Tuning a minibinder against a bacterial kinase

The target is a bacterial hydroxymethylpyrimidine/phosphomethylpyrimidine kinase, and the starting design is an 86-residue minibinder that lays two helices against it. All structures and binding effects described here are computed, and only experiments could confirm them.

Target sequence: MTPTVVLTIAGSDSGAGAGIQADLKTFAALGVYGVSVLTAVTAQNTRGVTAIHSVPAEVVAAQLTAVLDDFAVAAVKVGMIGDPAVAALLADRAAELPELVVDPVLVATSGSRLSGVAAVEPLIPYPRVLTPNRHEAGALLGREVGTAEEMADAAAELAARGPRAVVVTGSELAVDVLHHDGRTVVLSGEPVATANNHGSGCTFSSAIAARLALGDDVVAAVRFAKKYVAGALTGGRNWKLGRGPGPLHHFV

Starting binder sequence: DDDEDDDDEDDDNEEEEEELEAFKELINILQMIIADFIEIVEKIKKEDDGDGRKFLEELKEALIELLRALENLDEAIERRIERARR

Structure prediction before any mutation:
Amino acid sequence: MTPTVVLTIAGSDSGAGAGIQADLKTFAALGVYGVSVLTAVTAQNTRGVTAIHSVPAEVVAAQLTAVLDDFAVAAVKVGMIGDPAVAALLADRAAELPELVVDPVLVATSGSRLSGVAAVEPLIPYPRVLTPNRHEAGALLGREVGTAEEMADAAAELAARGPRAVVVTGSELAVDVLHHDGRTVVLSGEPVATANNHGSGCTFSSAIAARLALGDDVVAAVRFAKKYVAGALTGGRNWKLGRGPGPLHHFV
Amino acid sequence: DDDEDDDDEDDDNEEEEEELEAFKELINILQMIIADFIEIVEKIKKEDDGDGRKFLEELKEALIELLRALENLDEAIERRIERARR
């Protein structure tokens, strides 16, 4: 049986807890065939990012063409971009990116800055699903997002910029808030008690892309991804794979 | 001619859908209020050195259970709305 193909467009994490490495692990765990387009190389482990080398926009374009020419891609997840020229390139080719999920990554789990808002803004009009955490939603809107009601307002306001759905994740709050089709869905769940949360955002957005590719509607895909990430966090919570926050257990 | 019976049935389905959508909105508001309460309880718990910490933990757990029940109800209402639209 030929597997469904899902593409990740993101940076490389040499520690493999986030980036295309987390995305590909998520795709494998969920039974889809993952392909990738690399936007940046990072020298990264559980404790931080010490070097970033952006992939030239023409090489990002060449990778994308190579993948799209040969594979029937059913969904696309975009993560860390870094370079606004790459963001512009992807925006120009957005019509070729089915079931587009954009994770507007600004800061790594370690606290290292990965991207500015300028490397995300060109893509905002195009996603089927945009997946900011509440701090990223705040950065995109130029204000603080602190309460569940403010998360709902932020999701609706971001949706007005073009994304067909926006899920604002709550971090310390017990809820995530999804806005789609003019409606609000509140998704409950206490955060898993773990220090090993490296790559949870990448895993969440990748799981959504995988489920959309398999035919879920947005609400079903987001509910699945939330449950999957909770399980993956739980499965990895006792791991000692590095000296900083460790990765998720993707194969739960 | 029994066309009025058919019209009454269509009107009843539209009214039910509108009522269910309104109830869903109320549930969403309650979910958001409870989530904010959980955050307030967590902040107070972190600053409390004393005997109240166990009570605050029990309160948090009860609020989380209530939040999950509201989500289950929201899902059931959504399924009912989908049926009404068919």

The binder's first helix runs along the target strand containing T184 and V186 and reaches the target's T147 to E149 and L173 to V175. The second helix meets target L187, S188 and E190, and brings acidic side chains up to the target's arginines. Each design is made from the best one so far, called the parent, and compared with it.

The first design combines A35W and E71D, and the predicted effect is that binding gets much weaker. In the parent, binder A35 rests on target V175, while binder E71 lies against target L187, hydrogen bonds to S188 and forms a salt bridge with R223. The mutant cannot be placed on the target with confidence. Tryptophan may be too bulky and aspartate too short, but their effects cannot be separated. The parent stays.

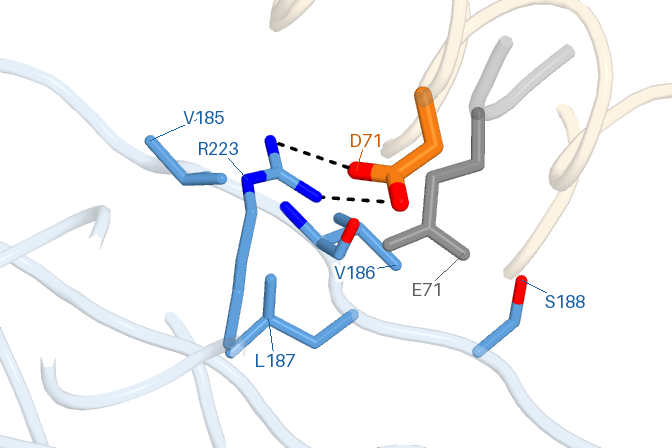
E71D near target L187, S188 and R223, with the old side chain in gray, the new one in orange and target residues in blue. In every panel, a dashed line is a polar contact in that particular model; the text counts only contacts that most of the models share.

Introduced into the binder's first helix, E39K is predicted to be a neutral change for binding. Lysine keeps the glutamate's contact with target L173 and adds a hydrogen bond to the backbone of target G146. The new bond and reversed charge bring no clear benefit, and the mutation is dropped.

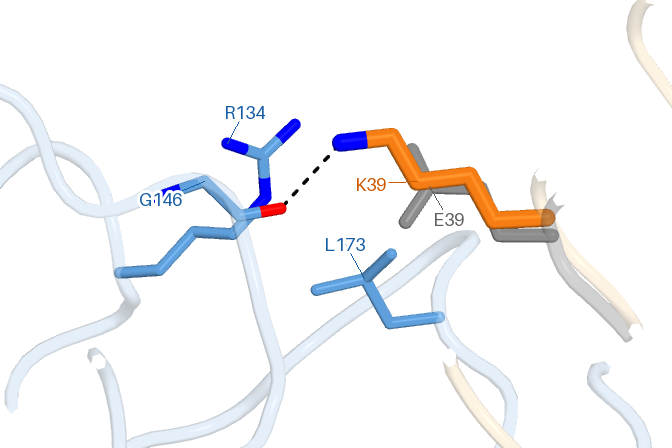
E39K with target R134, G146 and L173.

The modeled complex suggests that M32I tightens binding relative to the parent. Both side chains sit against target A148 and E149, at the start of a helix. Nearby, binder D36 gains contact with A148 and a hydrogen bond to the E149 backbone, though this brings two negative charges close. The stiffer, branched isoleucine may help this part of the binder settle into place. This design becomes the parent.

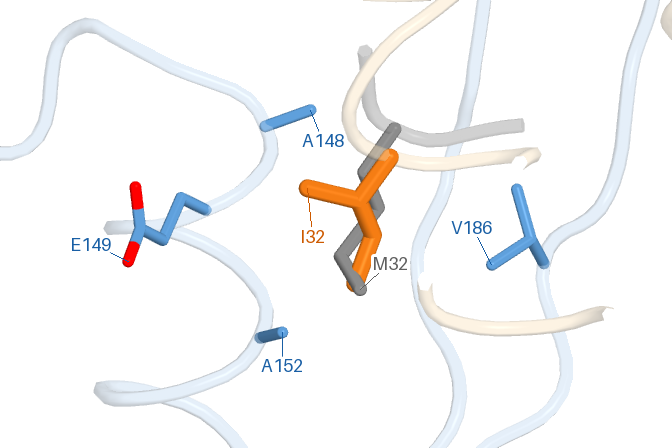
M32I with target A148, E149, A152 and V186.

On the second helix, R68S is expected to be binding-neutral. The arginine only grazes target S188 and E190, and serine just brushes S188, so there is probably little to lose. Binder E82 also ends up near the like-charged target D217. R68 is retained.

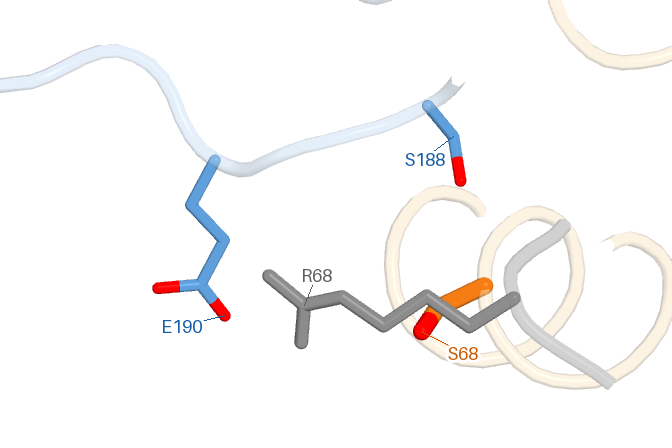
R68S with target S188 and E190.

Following E39Q, predicted affinity increases over the parent's. Glutamine stays against target L173 and hydrogen bonds to the backbone of target G146. An uncharged amide may suit this loop backbone better than either charged group. Lysine made the same contacts in an earlier parent without a gain, however, so contacts alone do not explain the result. E39Q is carried forward.

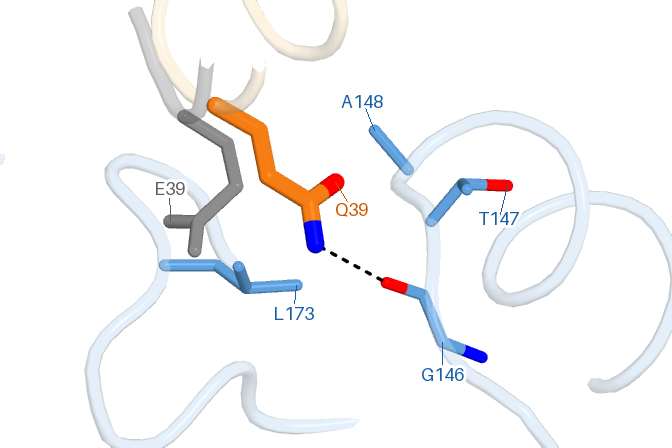
E39Q with target G146, T147, A148 and L173.

The predicted effect of Q31M together with I38W is that binding gets stronger. At binder position 31, methionine replaces a polar side chain against the hydrophobic target V186. At position 38, isoleucine touches only target A174, whereas tryptophan also spreads over L173 and P191. Binder N28 gains a hydrogen bond to the V186 backbone too. Better nonpolar coverage is a plausible cause, though neither mutation can claim the credit alone. Both enter the parent.

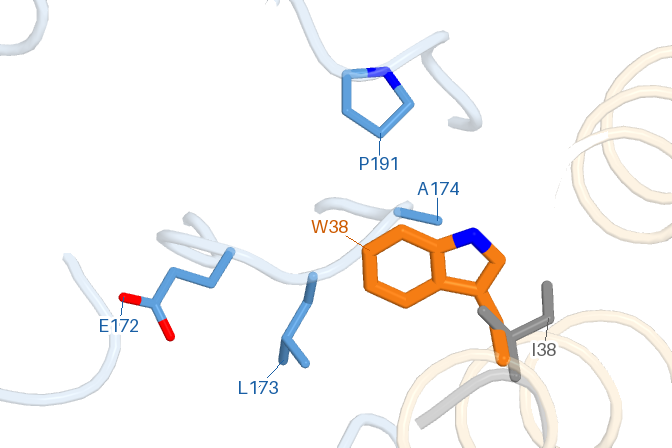
I38W with target E172, L173, A174 and P191.

In this new parent, W38L is a neutral change for predicted binding. Leucine gives up the tryptophan's contacts with target L173 and P191 and scarcely reaches A174. The broad ring therefore seems dispensable, which hints that Q31M mattered in the previous design without proving it. With no gain from the swap, W38 remains.

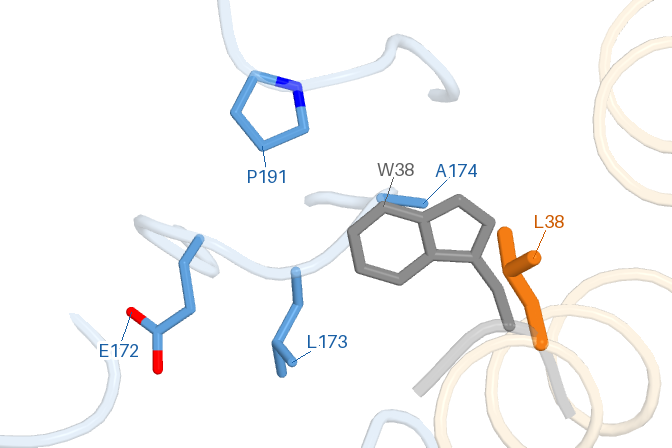
W38L with target E172, L173, A174 and P191.

Modeling suggests that E21L with E25D tightens binding. In the parent, binder E21 forms a salt bridge with target R183, and binder E25 has no lasting contact. Afterwards, L21 lies against R183 and D25 takes over the salt bridge, while binder D36 loses contact with target T147. Arginine has a nonpolar stem and a charged tip, so it may be well served by a partner for each. The mutations are carried forward as a pair.

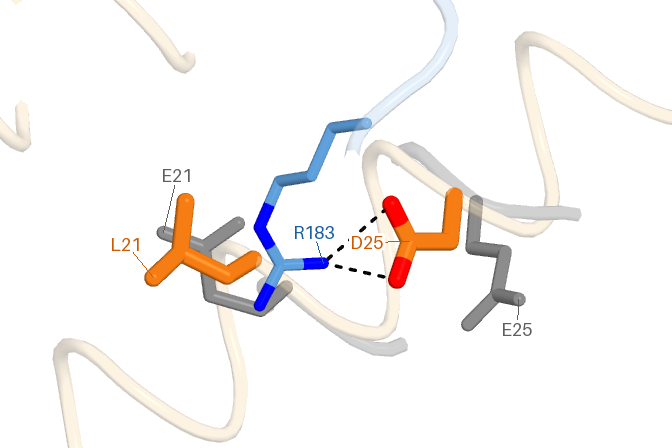
E21L and E25D with target R183.

For this binder, I32Q with D36E is predicted to hinder binding. Binder I32 covers target A148, E149 and V186, but glutamine keeps only A148. Binder D36 hydrogen bonds to the backbone of both A148 and E149, whereas the longer glutamate shifts onto target T147 and loses the A148 bond. Either the reduced packing or the poorer backbone fit could be responsible. The parent is kept.

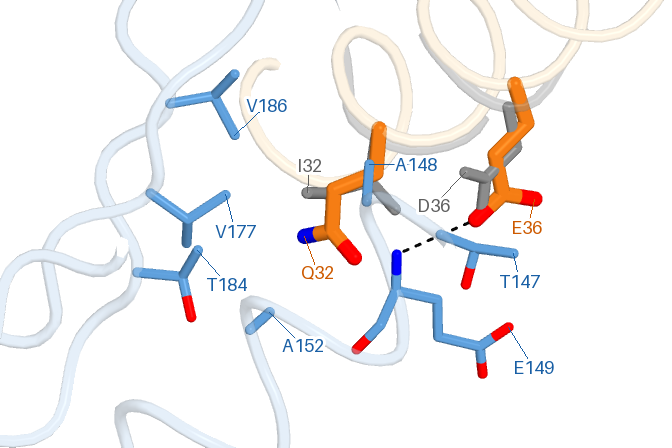
I32Q and D36E with target T147, A148, E149 and V186.

When D36E is paired with L67V instead, computed affinity decreases against the parent. Glutamate again loses the bond to the target's A148 backbone, this time bonding to T147, and binder Q39 switches its backbone partner from G146 to A148. On the second helix, the shorter valine touches target S188 instead of V175. Two setbacks sharing D36E suggest that aspartate has the better length, although the mutation is never tested alone. Neither change is adopted.

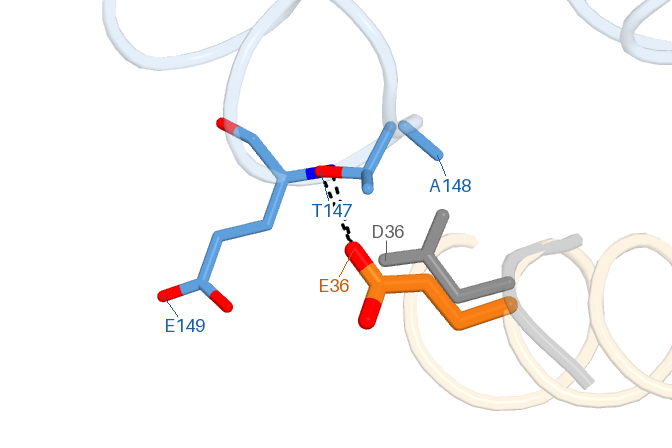
D36E with target T147, A148 and E149.

The expected effect of I64Q is that binding gets neither stronger nor weaker. In the parent, this isoleucine makes only glancing contact with target A174, and glutamine does little more with target P191. The position appears to lie at the rim, where polarity matters little. I64 stays.

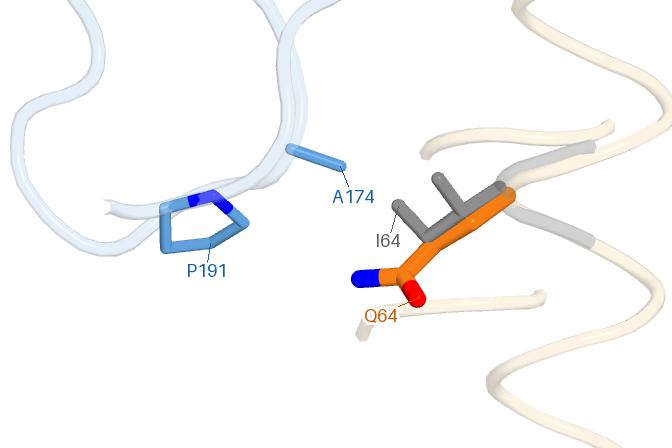
I64Q with target A174 and P191.

Introduced together, A35Y and L67Q are a large setback for predicted binding. Both original side chains rest on target V175. Tyrosine keeps that contact, reaches target A148 and L173, and hydrogen bonds to the L173 backbone, while glutamine moves to S188. Meanwhile, binder W38 loses L173 and A174, and binder Q39 loses L173. The ring may win its contacts by displacing its neighbors, and losing the leucine may add to the cost. The design is discarded.

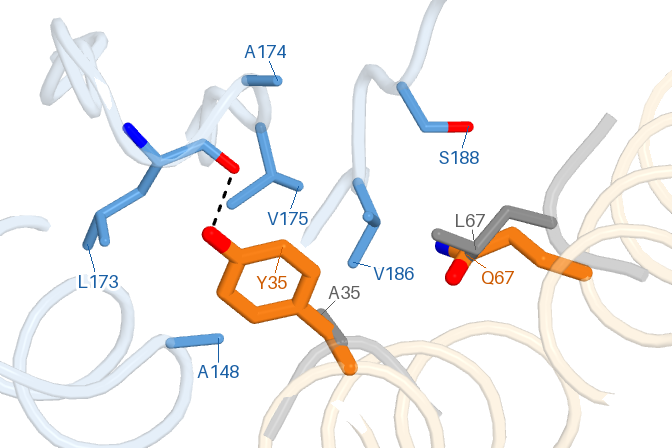
A35Y and L67Q with target A148, L173, V175 and S188.

The modeled complex suggests that E78T leaves binding essentially unchanged. Threonine gives up a salt bridge with target R223 and finds no steady replacement. Binder E71, D74 and E75 also pair with that arginine, which may make E78 redundant. Elsewhere, binder K24 is no longer near R223, but binder E57 approaches target E190, trading one like-charge encounter for another. The parent stands.

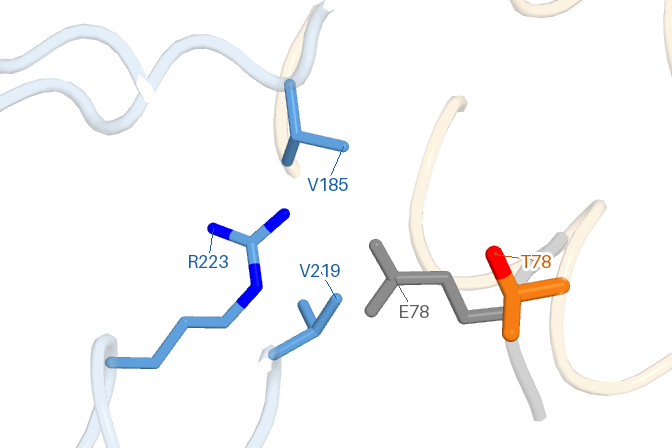
E78T with target V185, V219 and R223.

The combination of L21F and R68E is expected to be binding-neutral. Phenylalanine lies against target R183 as leucine does. Binder R68 forms a salt bridge with target E190 in the current parent, and glutamate loses it, only skimming S188. Unless the two effects cancel, this bridge contributes little, in keeping with R68S. Neither mutation is kept.

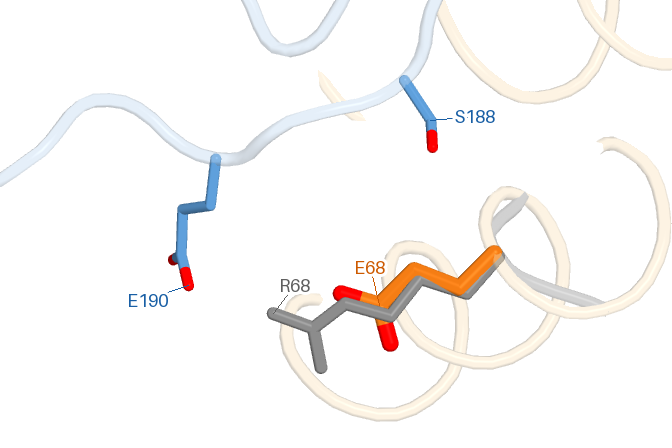
R68E with target S188 and E190.

Following A35V, predicted affinity decreases relative to the parent. Valine keeps target V175 and adds A148, but binder N28 loses its packing against V186, W38 loses A174, and L67 slides from V175 to S188. This single mutation suggests that even modest bulk at position 35 disturbs the surrounding fit, consistent with the tryptophan and tyrosine designs. Alanine is retained.

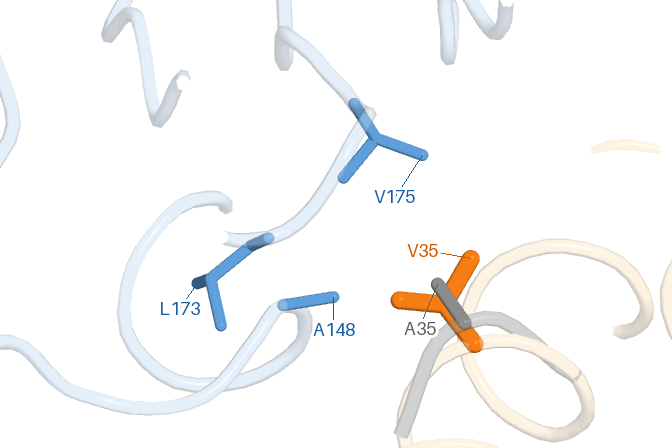
A35V with target A148, L173 and V175.

The best design overall carries E21L, E25D, Q31M, M32I, I38W and E39Q, all on the first helix. It is predicted to bind far better than the starting design, and its interface is modeled with confidence.

Final binder sequence: DDDEDDDDEDDDNEEEEEELLAFKDLINILMIIIADFWQIVEKIKKEDDGDGRKFLEELKEALIELLRALENLDEAIERRIERARR

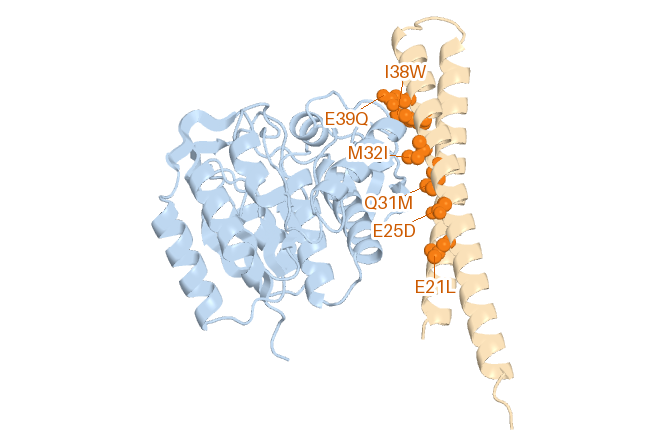
The whole final complex, with the target in pale blue, the binder in pale orange and side chains that differ from the start as orange spheres.

For this target, the predictions favor a close-fitting nonpolar center: alanine at binder position 35 and leucine at 67 against target V175, with methionine at 31 and isoleucine at 32 covering target V186 and A148. Around it, they favor short or uncharged polar groups that meet exposed target backbone, namely N28 at T184 and V186, D36 at A148 and E149, and Q39 at G146. Target R183 is best served by a hydrophobic residue at binder position 21 together with aspartate at 25. Target R223 draws a cluster of acids, including binder E71, which also bonds to S188.

Binder position 38 accepts tryptophan or leucine, and positions 64, 68 and 78 appear forgiving. The predictions argue most clearly against enlarging A35, even when that adds contacts. On the less certain evidence of paired mutations, they also disfavor lengthening D36, shortening E71, making position 32 polar, and making position 67 smaller or polar.